Variants of a minibinder against the cyclin crs1

The target was the N-terminal cyclin domain of the meiosis-specific cyclin crs1 from Schizosaccharomyces pombe.

Target sequence: IIEQEKKGLTKISPSILNQNIAYKEKRQQLFSVLYEETVGYVSMDTLCIAISLLDRCFTVKPTIPTTSFKIYAIGCLFIAFKLTSDYSVAKKSFCENLAPSLSTKNLEKYEKIVLALLNFDIY

Starting binder sequence: MRKVRTIEDLREVIEEAEKSGEILPTVSNILFRIAKEGEETGEPKKTIRMVVMMLRYVFLVEVN

This is the structural model for those sequences.
Amino acid sequence: IIEQEKKGLTKISPSILNQNIAYKEKRQQLFSVLYEETVGYVSMDTLCIAISLLDRCFTVKPTIPTTSFKIYAIGCLFIAFKLTSDYSVAKKSFCENLAPSLSTKNLEKYEKIVLALLNFDIY
Amino acid sequence: MRKVRTIEDLREVIEEAEKSGEILPTVSNILFRIAKEGEETGEPKKTIRMVVMMLRYVFLVEVN
Repeated sequence: IIEQEKKGLTKISPSILNQNIAYKEKRQQLFSVLYEETVGYVSMDTLCIAISLLDRCFTVKPTIPTTSFKIYAIGCLFIAFKLTSDYSVAKKSFCENLAPSLSTKNLEKYEKIVLALLNFDIY
Repeated sequence: MRKVRTIEDLREVIEEAEKSGEILPTVSNILFRIAKEGEETGEPKKTIRMVVMMLRYVFLVEVN
């Protein structure tokens, strides 16, 4: 799945990470949290794509504030989940399993924020 | 990162990355868990490929 038309699994440059030290310091913890919240129903391929998308968000907008890190991370995870799963099932499965505490409305809002930032260039 | 052929090679690389501070202990614990599962399920090659990819593209971003 990662090897298909997903050309976006690219290494973030150290220079981008240095432009947002908070992200540099929290990036691995964000991954750990996402992993523990999704173990059992989200593949590691999906998590790797999600972090790659998140890195791309910070490449495009290094000024993302710490208070928005979770919004972008969840949005990237949702997009990654849809890219690796059947679209018609993906939203329902994600909401039922990951987001009993998130409204469907908030999840779609987070996705739209990421898509707008990346100019819908996630292929 | 050096060539990784076995699960033990993988554990050594994960250990080295944690020691150097390149990955957090919470990340190394996750990677060790994945390595153990791959060993126990008899899928060491798939597991090695997956963890090596995570190390290369996600965690060891300042290392070639």

All structures and binding effects here were predicted rather than measured, and experiments might show otherwise.

1. The first design carried V61Y, and predicted affinity was maintained. In the binder's terminal loop, Val61 had rested against target Lys11 and Ile12. The larger tyrosine reached target Pro14, Leu17 and Arg27 instead, hydrogen-bonding to the arginine, while binder Met53 shifted from target Leu9 to Asp45. The new contacts apparently only made up for the old, and the starting binder remained the incumbent, the best design so far.

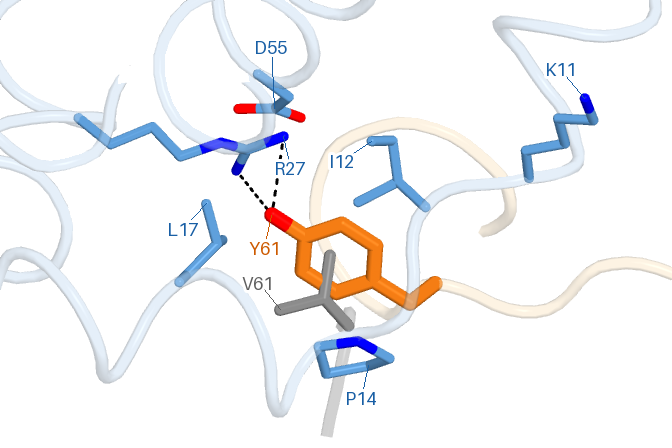
V61Y, with the old side chain in gray, the new one in orange, and target Lys11, Ile12, Pro14, Leu17, Arg27 and Asp55 in blue. Dashes in these pictures mark polar contacts in a single prediction; the description keeps to bonds found in a majority of the models.

2. Against the incumbent, T26I was predicted to leave binding about the same. Thr26, in the binder's second helix, had hydrogen-bonded to target Ser32. Isoleucine has no hydroxyl and instead lay against target Gln29 and Ser32. Added packing may have offset the missing bond. The change was not kept.

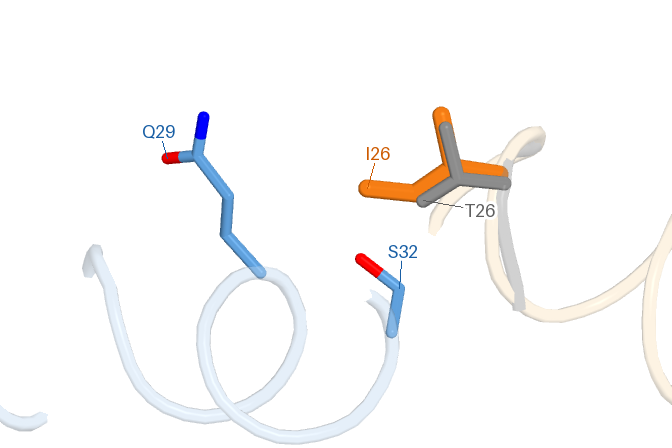
T26I beside target Gln29 and Ser32.

3. The design combining R33F and F59L had far lower predicted affinity than the incumbent. Binder Arg33, in the second helix, had formed a salt bridge with target Glu36, and Phe59, in the third, had fitted against target Gln28 and Phe31. With that charge and that ring replaced, the binder could not be placed reliably on the target. Neither change could be blamed separately, and both were dropped.

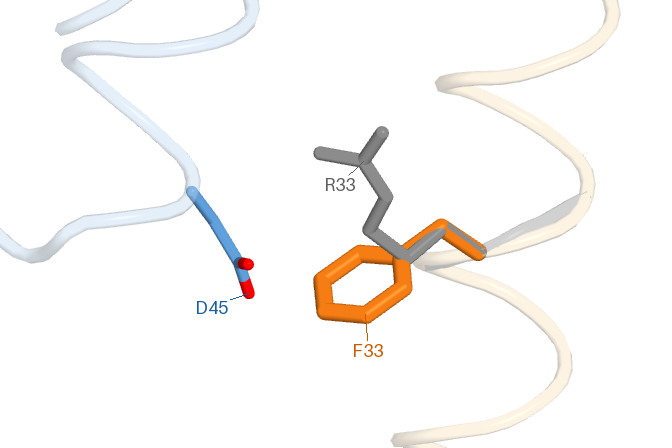
R33F with target Asp45, the old binder laid onto the new pose.

4. The design with I30Y, F59V and V61Y was modelled as a far worse binder than the incumbent. Ile30, in the binder's second helix, had lain against target Ser32 and Tyr35, and no trustworthy arrangement of the new complex emerged. Since V61Y alone had been tolerated, crowding by binder Tyr30 or loss of the Phe59 ring seemed likelier causes. None of the changes was retained.

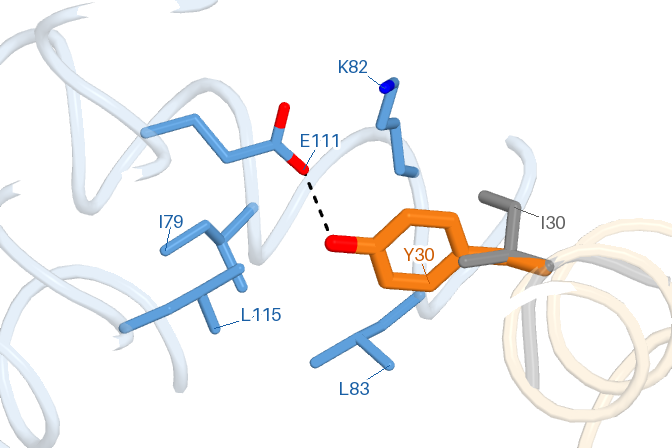
I30Y with target Ile79, Lys82, Leu83, Glu111 and Leu115, the old binder laid onto the new pose.

5. As far as predicted binding went, R33V with V61D was detrimental. Binder Val33 could not keep the salt bridge to target Glu36 and only grazed Tyr35. Binder Asp61 met target Pro14 in place of Lys11 and Ile12. Losing either the charge pair or the nonpolar loop contact could have accounted for the decline, and the incumbent stood.

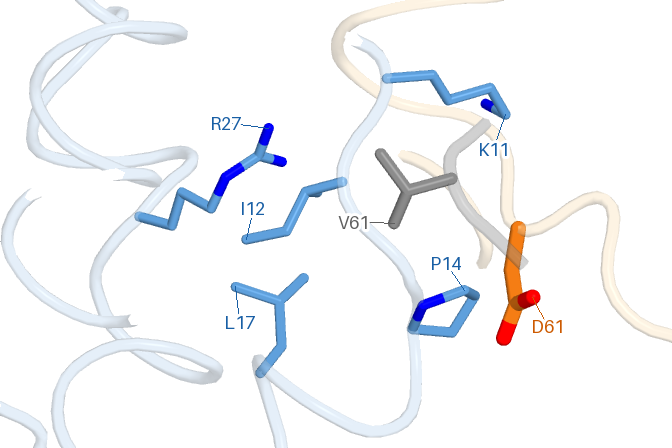
V61D among target Lys11, Ile12, Pro14, Leu17 and Arg27.

6. The computed effect of V58I on affinity was beneficial. In the binder's third helix, residue 58 kept its backbone hydrogen bond to target Arg27 and its contact with Cys48, although contact with target Ile51 was absent from this model. An extra carbon may have filled this nonpolar site more snugly, but the contacts alone did not explain the gain. This design became the incumbent.

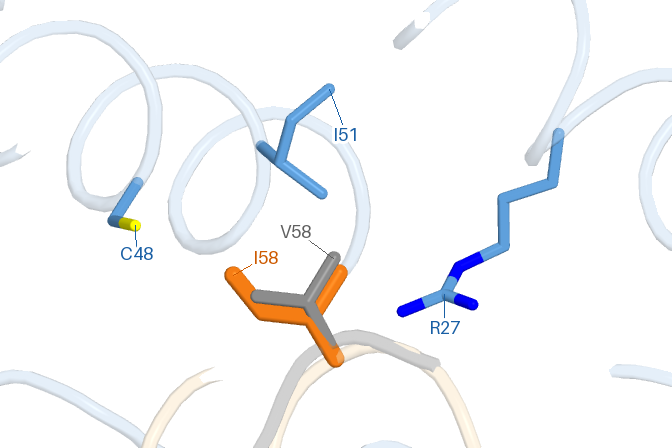
V58I beside target Arg27, Cys48 and Ile51.

7. The next design carried K19E and R49S, and predicted affinity held steady. Neither binder position, in the first and third helices respectively, had a lasting contact with the target before or after. Elsewhere, contacts came and went: binder Arg33 gained a hydrogen bond to target Tyr35, for example, while binder Ile34 left target Met44. The shift toward negative charge brought no evident advantage and was not kept.

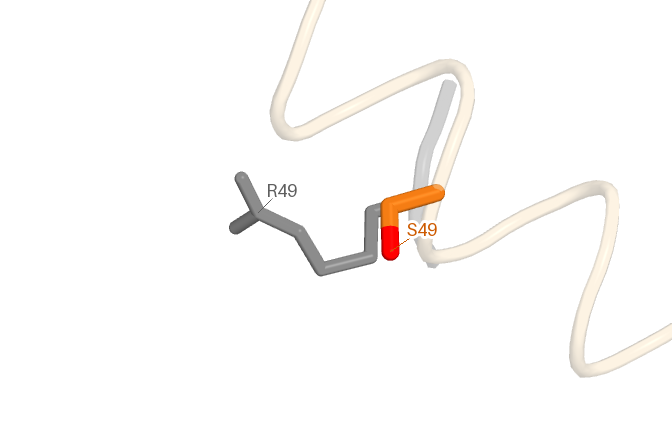
R49S, with no target residue near enough to be drawn.

8. Against the incumbent, E15K, T26E and M50L together were predicted to make a slightly better binder. Binder residue 15, in the first helix, stayed out of steady contact. Binder Glu26 touched target Ser32 without threonine's hydrogen bond, and Leu50, in the third helix, covered target Met44 as methionine had. The contacts gave no clear reason for the small gain, and all three changes passed into the new incumbent.

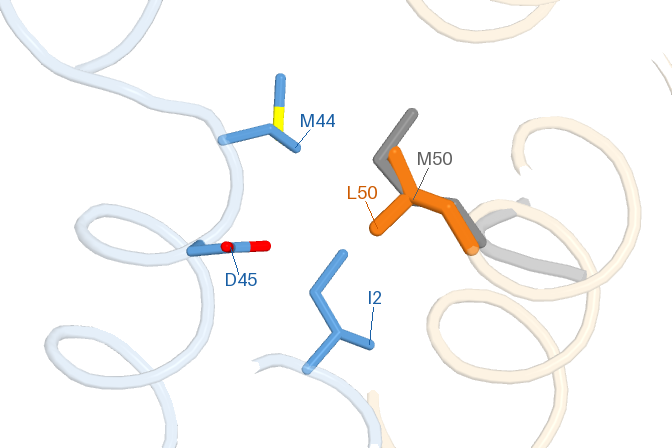
M50L beside target Ile2, Met44 and Asp45.

9. The E62P design had lower predicted affinity than the incumbent. Glu62, in the binder's terminal loop, had formed a salt bridge with target Lys24, whereas proline merely brushed target Pro14. Proline both removes the charge and restricts the backbone, and either might have been costly here. The design was set aside.

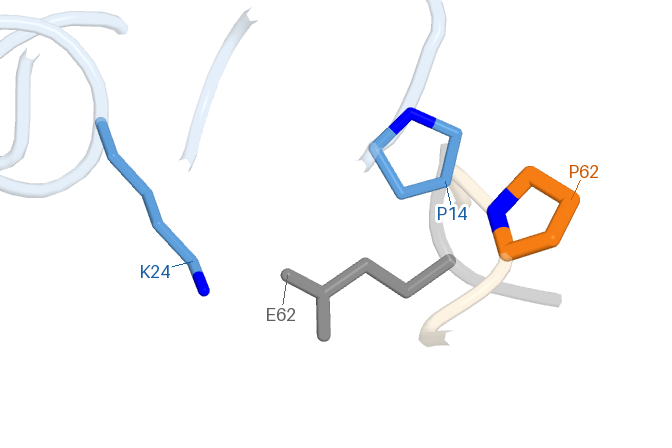
E62P with target Pro14 and Lys24.

10. The design pairing E26S with E62P was modelled as a slightly better binder than the incumbent. Binder Ser26 restored the hydrogen bond to target Ser32, while Pro62 gave up the bridge to target Lys24 and found no stable partner. Because E62P alone had been unfavorable, the comparison pointed to serine. Its small size may have mattered along with its hydroxyl, since threonine had made the same bond without outperforming isoleucine. Both changes were carried forward.

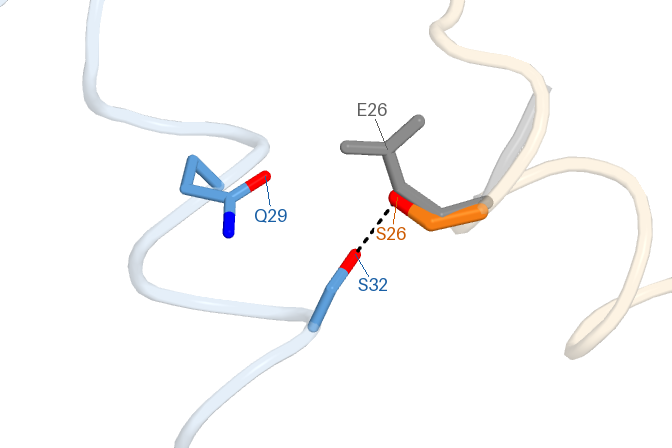
E26S beside target Gln29 and Ser32.

11. As far as predicted binding went, S28A with L50Q was neutral. Binder residue 28, in the second helix, had no regular target partner in either form. Binder Gln50 only skimmed target Met44 and Asp45, where leucine had sat against Met44. Close nonpolar packing at this position therefore seemed dispensable. The incumbent was unchanged.

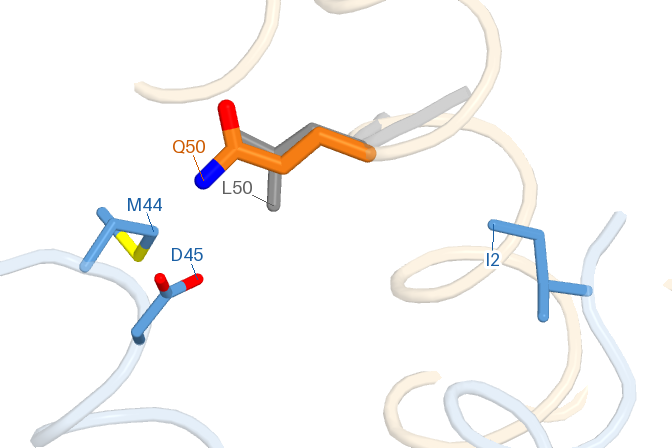
L50Q beside target Ile2, Met44 and Asp45.

12. The expected effect of E22Q, L24Y and Y57D on affinity was strongly detrimental. The binder's loop residues Glu22 and Leu24 had held target Gln28 through backbone hydrogen bonds, and its third-helix Tyr57 had covered target Leu9 and Lys11. The binder now sat differently: Gln22 hardly reached target Gln28, Tyr24 had no steady partner, and Asp57 bonded to target Arg27 and Gln28. The new salt bridge and hydrogen bond apparently could not replace the original fit. No single change could be blamed, and all were discarded.

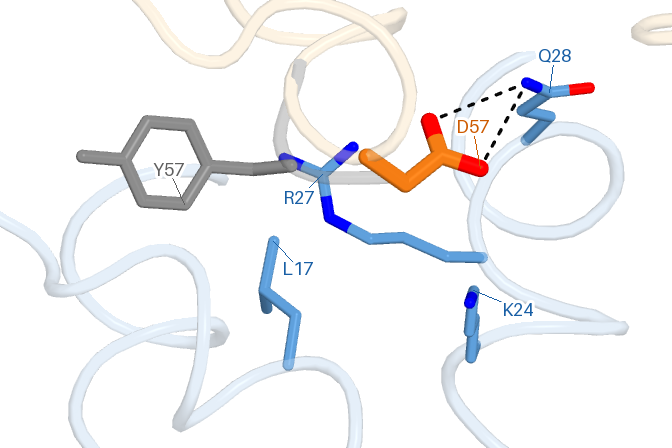
Y57D with target Leu17, Lys24, Arg27 and Gln28, the old binder laid onto the new pose.

13. With K15E, L50M and L60G, predicted affinity worsened. The first two changes restored starting residues, with binder Glu15 out of steady contact and Met50 still against target Met44. In the binder's terminal loop, Gly60 lost leucine's contact with target Lys11. A looser loop or the reversal of earlier changes might have been responsible, and the incumbent stayed.

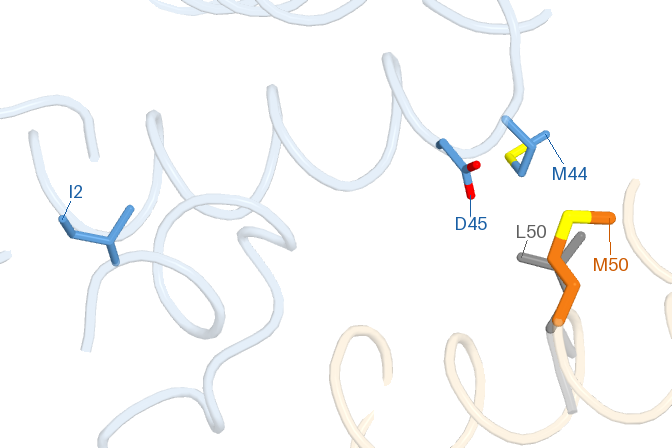
L50M beside target Ile2, Met44 and Asp45.

14. Against the incumbent, L50Y was predicted to leave binding essentially unchanged. Binder Tyr50 kept the contact with target Met44, reached Ile2, and hydrogen-bonded to both the backbone and side chain of Asp45. Meanwhile binder Met53 left target Cys48, and binder Tyr57 left target Leu9. The site had room for a ring, but these losses may have cancelled its gains. Leucine was retained.

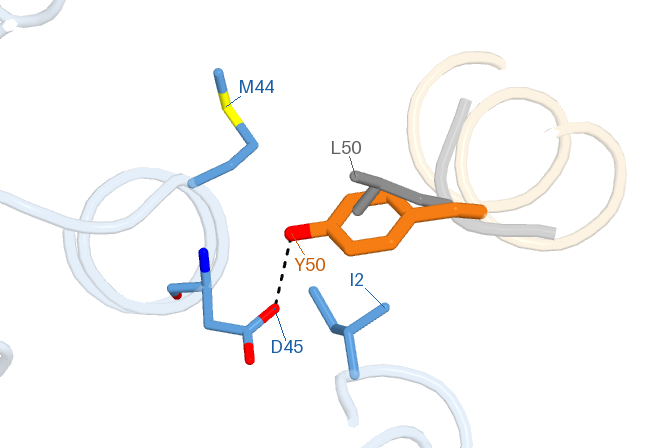
L50Y beside target Ile2, Met44 and Asp45.

15. The Y57L design had a predicted affinity similar to the incumbent's. Binder Leu57 lay against target Leu9 and Lys11 just as tyrosine had. Nonpolar surface seemed sufficient to meet a leucine and the hydrocarbon stem of a lysine, with no need for a ring or hydroxyl. The change was not adopted.

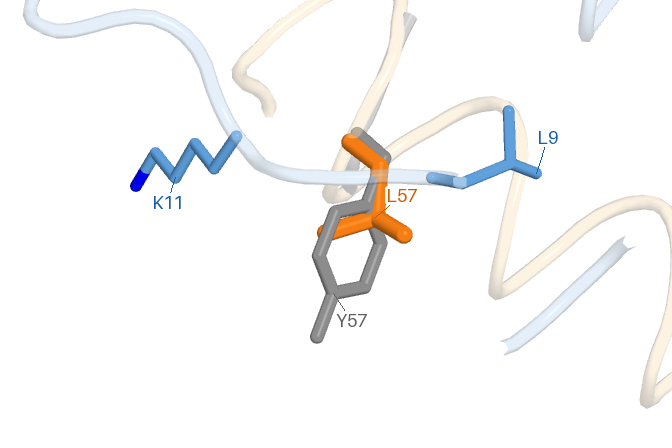
Y57L beside target Leu9 and Lys11.

16. The I23M design was modelled as about as good a binder as the incumbent. Ile23, in the loop before the binder's second helix, had leaned on target Gln28, which the more flexible methionine scarcely met. This side-chain contact appeared to contribute little, and the incumbent kept its place.

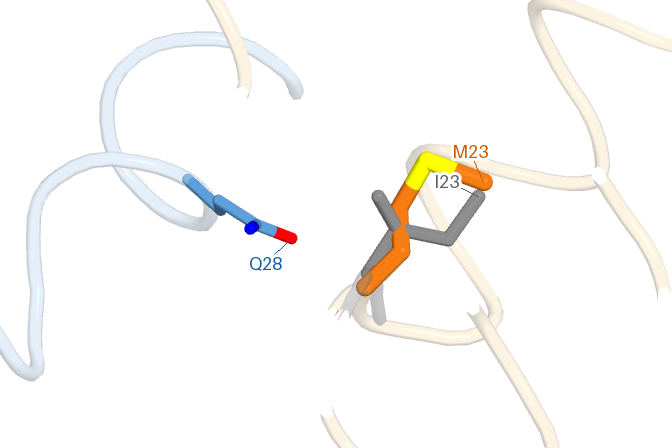
I23M beside target Gln28.

17. As far as predicted binding went, E22N, M54W and R56M together were severely detrimental. Binder Asn22 preserved the backbone bond to target Gln28, and binder residue 56 still only grazed target Lys11. Met54, in the binder's third helix, had nestled among target Phe31, Met44 and Cys48; tryptophan left Phe31 and extended to Leu47 and Ile51. Binder Ser26 also lost its bond to target Ser32, and binder Ile30 its contact with Phe31. The rigid indole may have disturbed the neighboring helix, although it was never tried alone. The design was dropped.

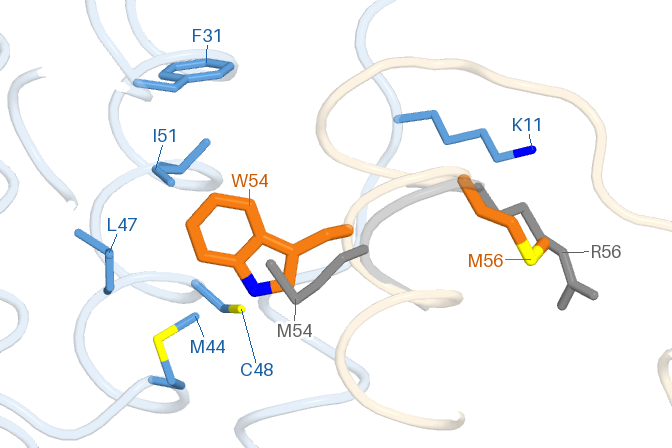
M54W and R56M with target Lys11, Phe31, Met44, Leu47, Cys48 and Ile51.

18. The computed effect of L50E on affinity was detrimental. Binder Glu50 lost leucine's hold on target Met44 and made no steady contact of its own. Glutamine, similar in shape but uncharged, had been tolerated with little packing, so repulsion from nearby target Asp45 was a plausible cause. Leu50 stayed.

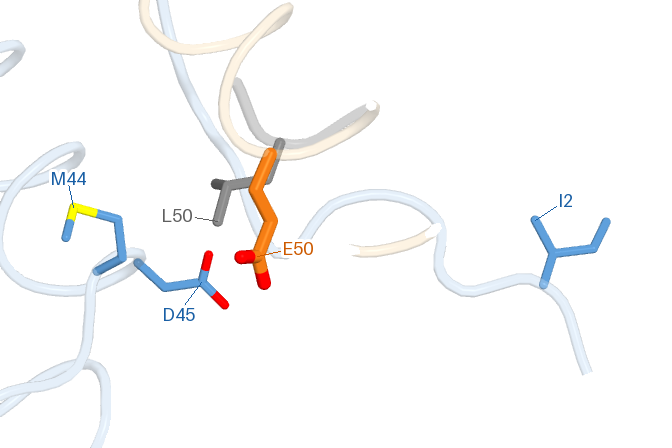
L50E with target Ile2, Met44 and Asp45.

19. With V51L, Y57N and L60G, predicted affinity was maintained. Binder residue 51, in the third helix, remained without a steady target partner. Binder Asn57 exchanged packing against target Leu9 and Lys11 for a backbone-to-backbone hydrogen bond with Ile12, while binder Gly60 left Lys11 and lightly touched Ile12. The backbone bond may have compensated for the smaller side chains. These changes were not kept.

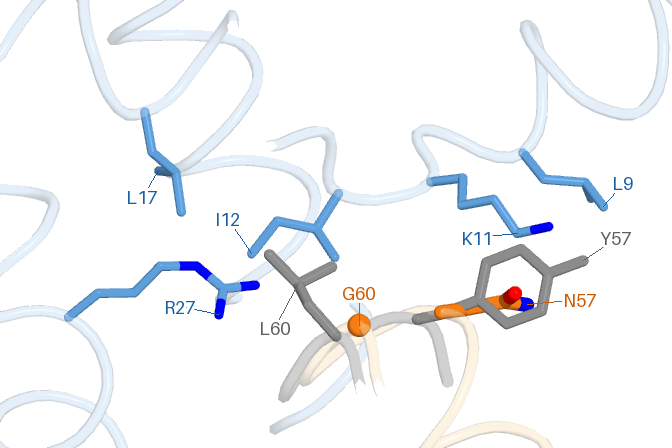
Y57N and L60G with target Leu9, Lys11, Ile12, Leu17 and Arg27.

The best of the series was design 10, which differed from the start by E15K, T26S, M50L, V58I and E62P. It was predicted to bind far better than the starting binder, and its interface was modelled with confidence.

Final binder sequence: MRKVRTIEDLREVIKEAEKSGEILPSVSNILFRIAKEGEETGEPKKTIRLVVMMLRYIFLVPVN

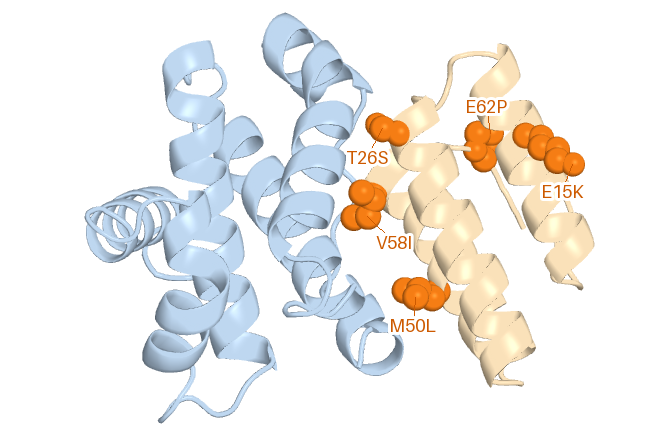
The final complex, with the target in pale blue, the binder in pale orange, and side chains that differ from the start as orange spheres.

The predictions favored a nonpolar binder face of Ile30, Ile34, Met54, Ile58 and Phe59, spread over target Phe31, Tyr35, Met44, Cys48 and Ile51. Isoleucine in place of valine at binder position 58 was the clearest single preference. Designs that enlarged binder Ile30 or Met54 to aromatics, or shrank Phe59, fared far worse, though always with other changes present. Beside this face, the favored arrangement kept the backbone of binder Glu22 and Leu24 bonded to target Gln28 and set a small serine at position 26 against target Ser32. Binder Arg33 seemed worth keeping, although it was never changed alone.

The predictions were more permissive elsewhere. Binder position 50 accepted leucine, glutamine or tyrosine but disfavored an acid near target Asp45. Binder position 57 accepted tyrosine, leucine or, in combination, asparagine, while aspartate appeared only in a much poorer design with a different pose. Proline at binder position 62 was unfavorable on its own. Overall, the predictions favored preserving the nonpolar face and the loop's hold on target Gln28, and refining the fit with modest changes in side-chain size.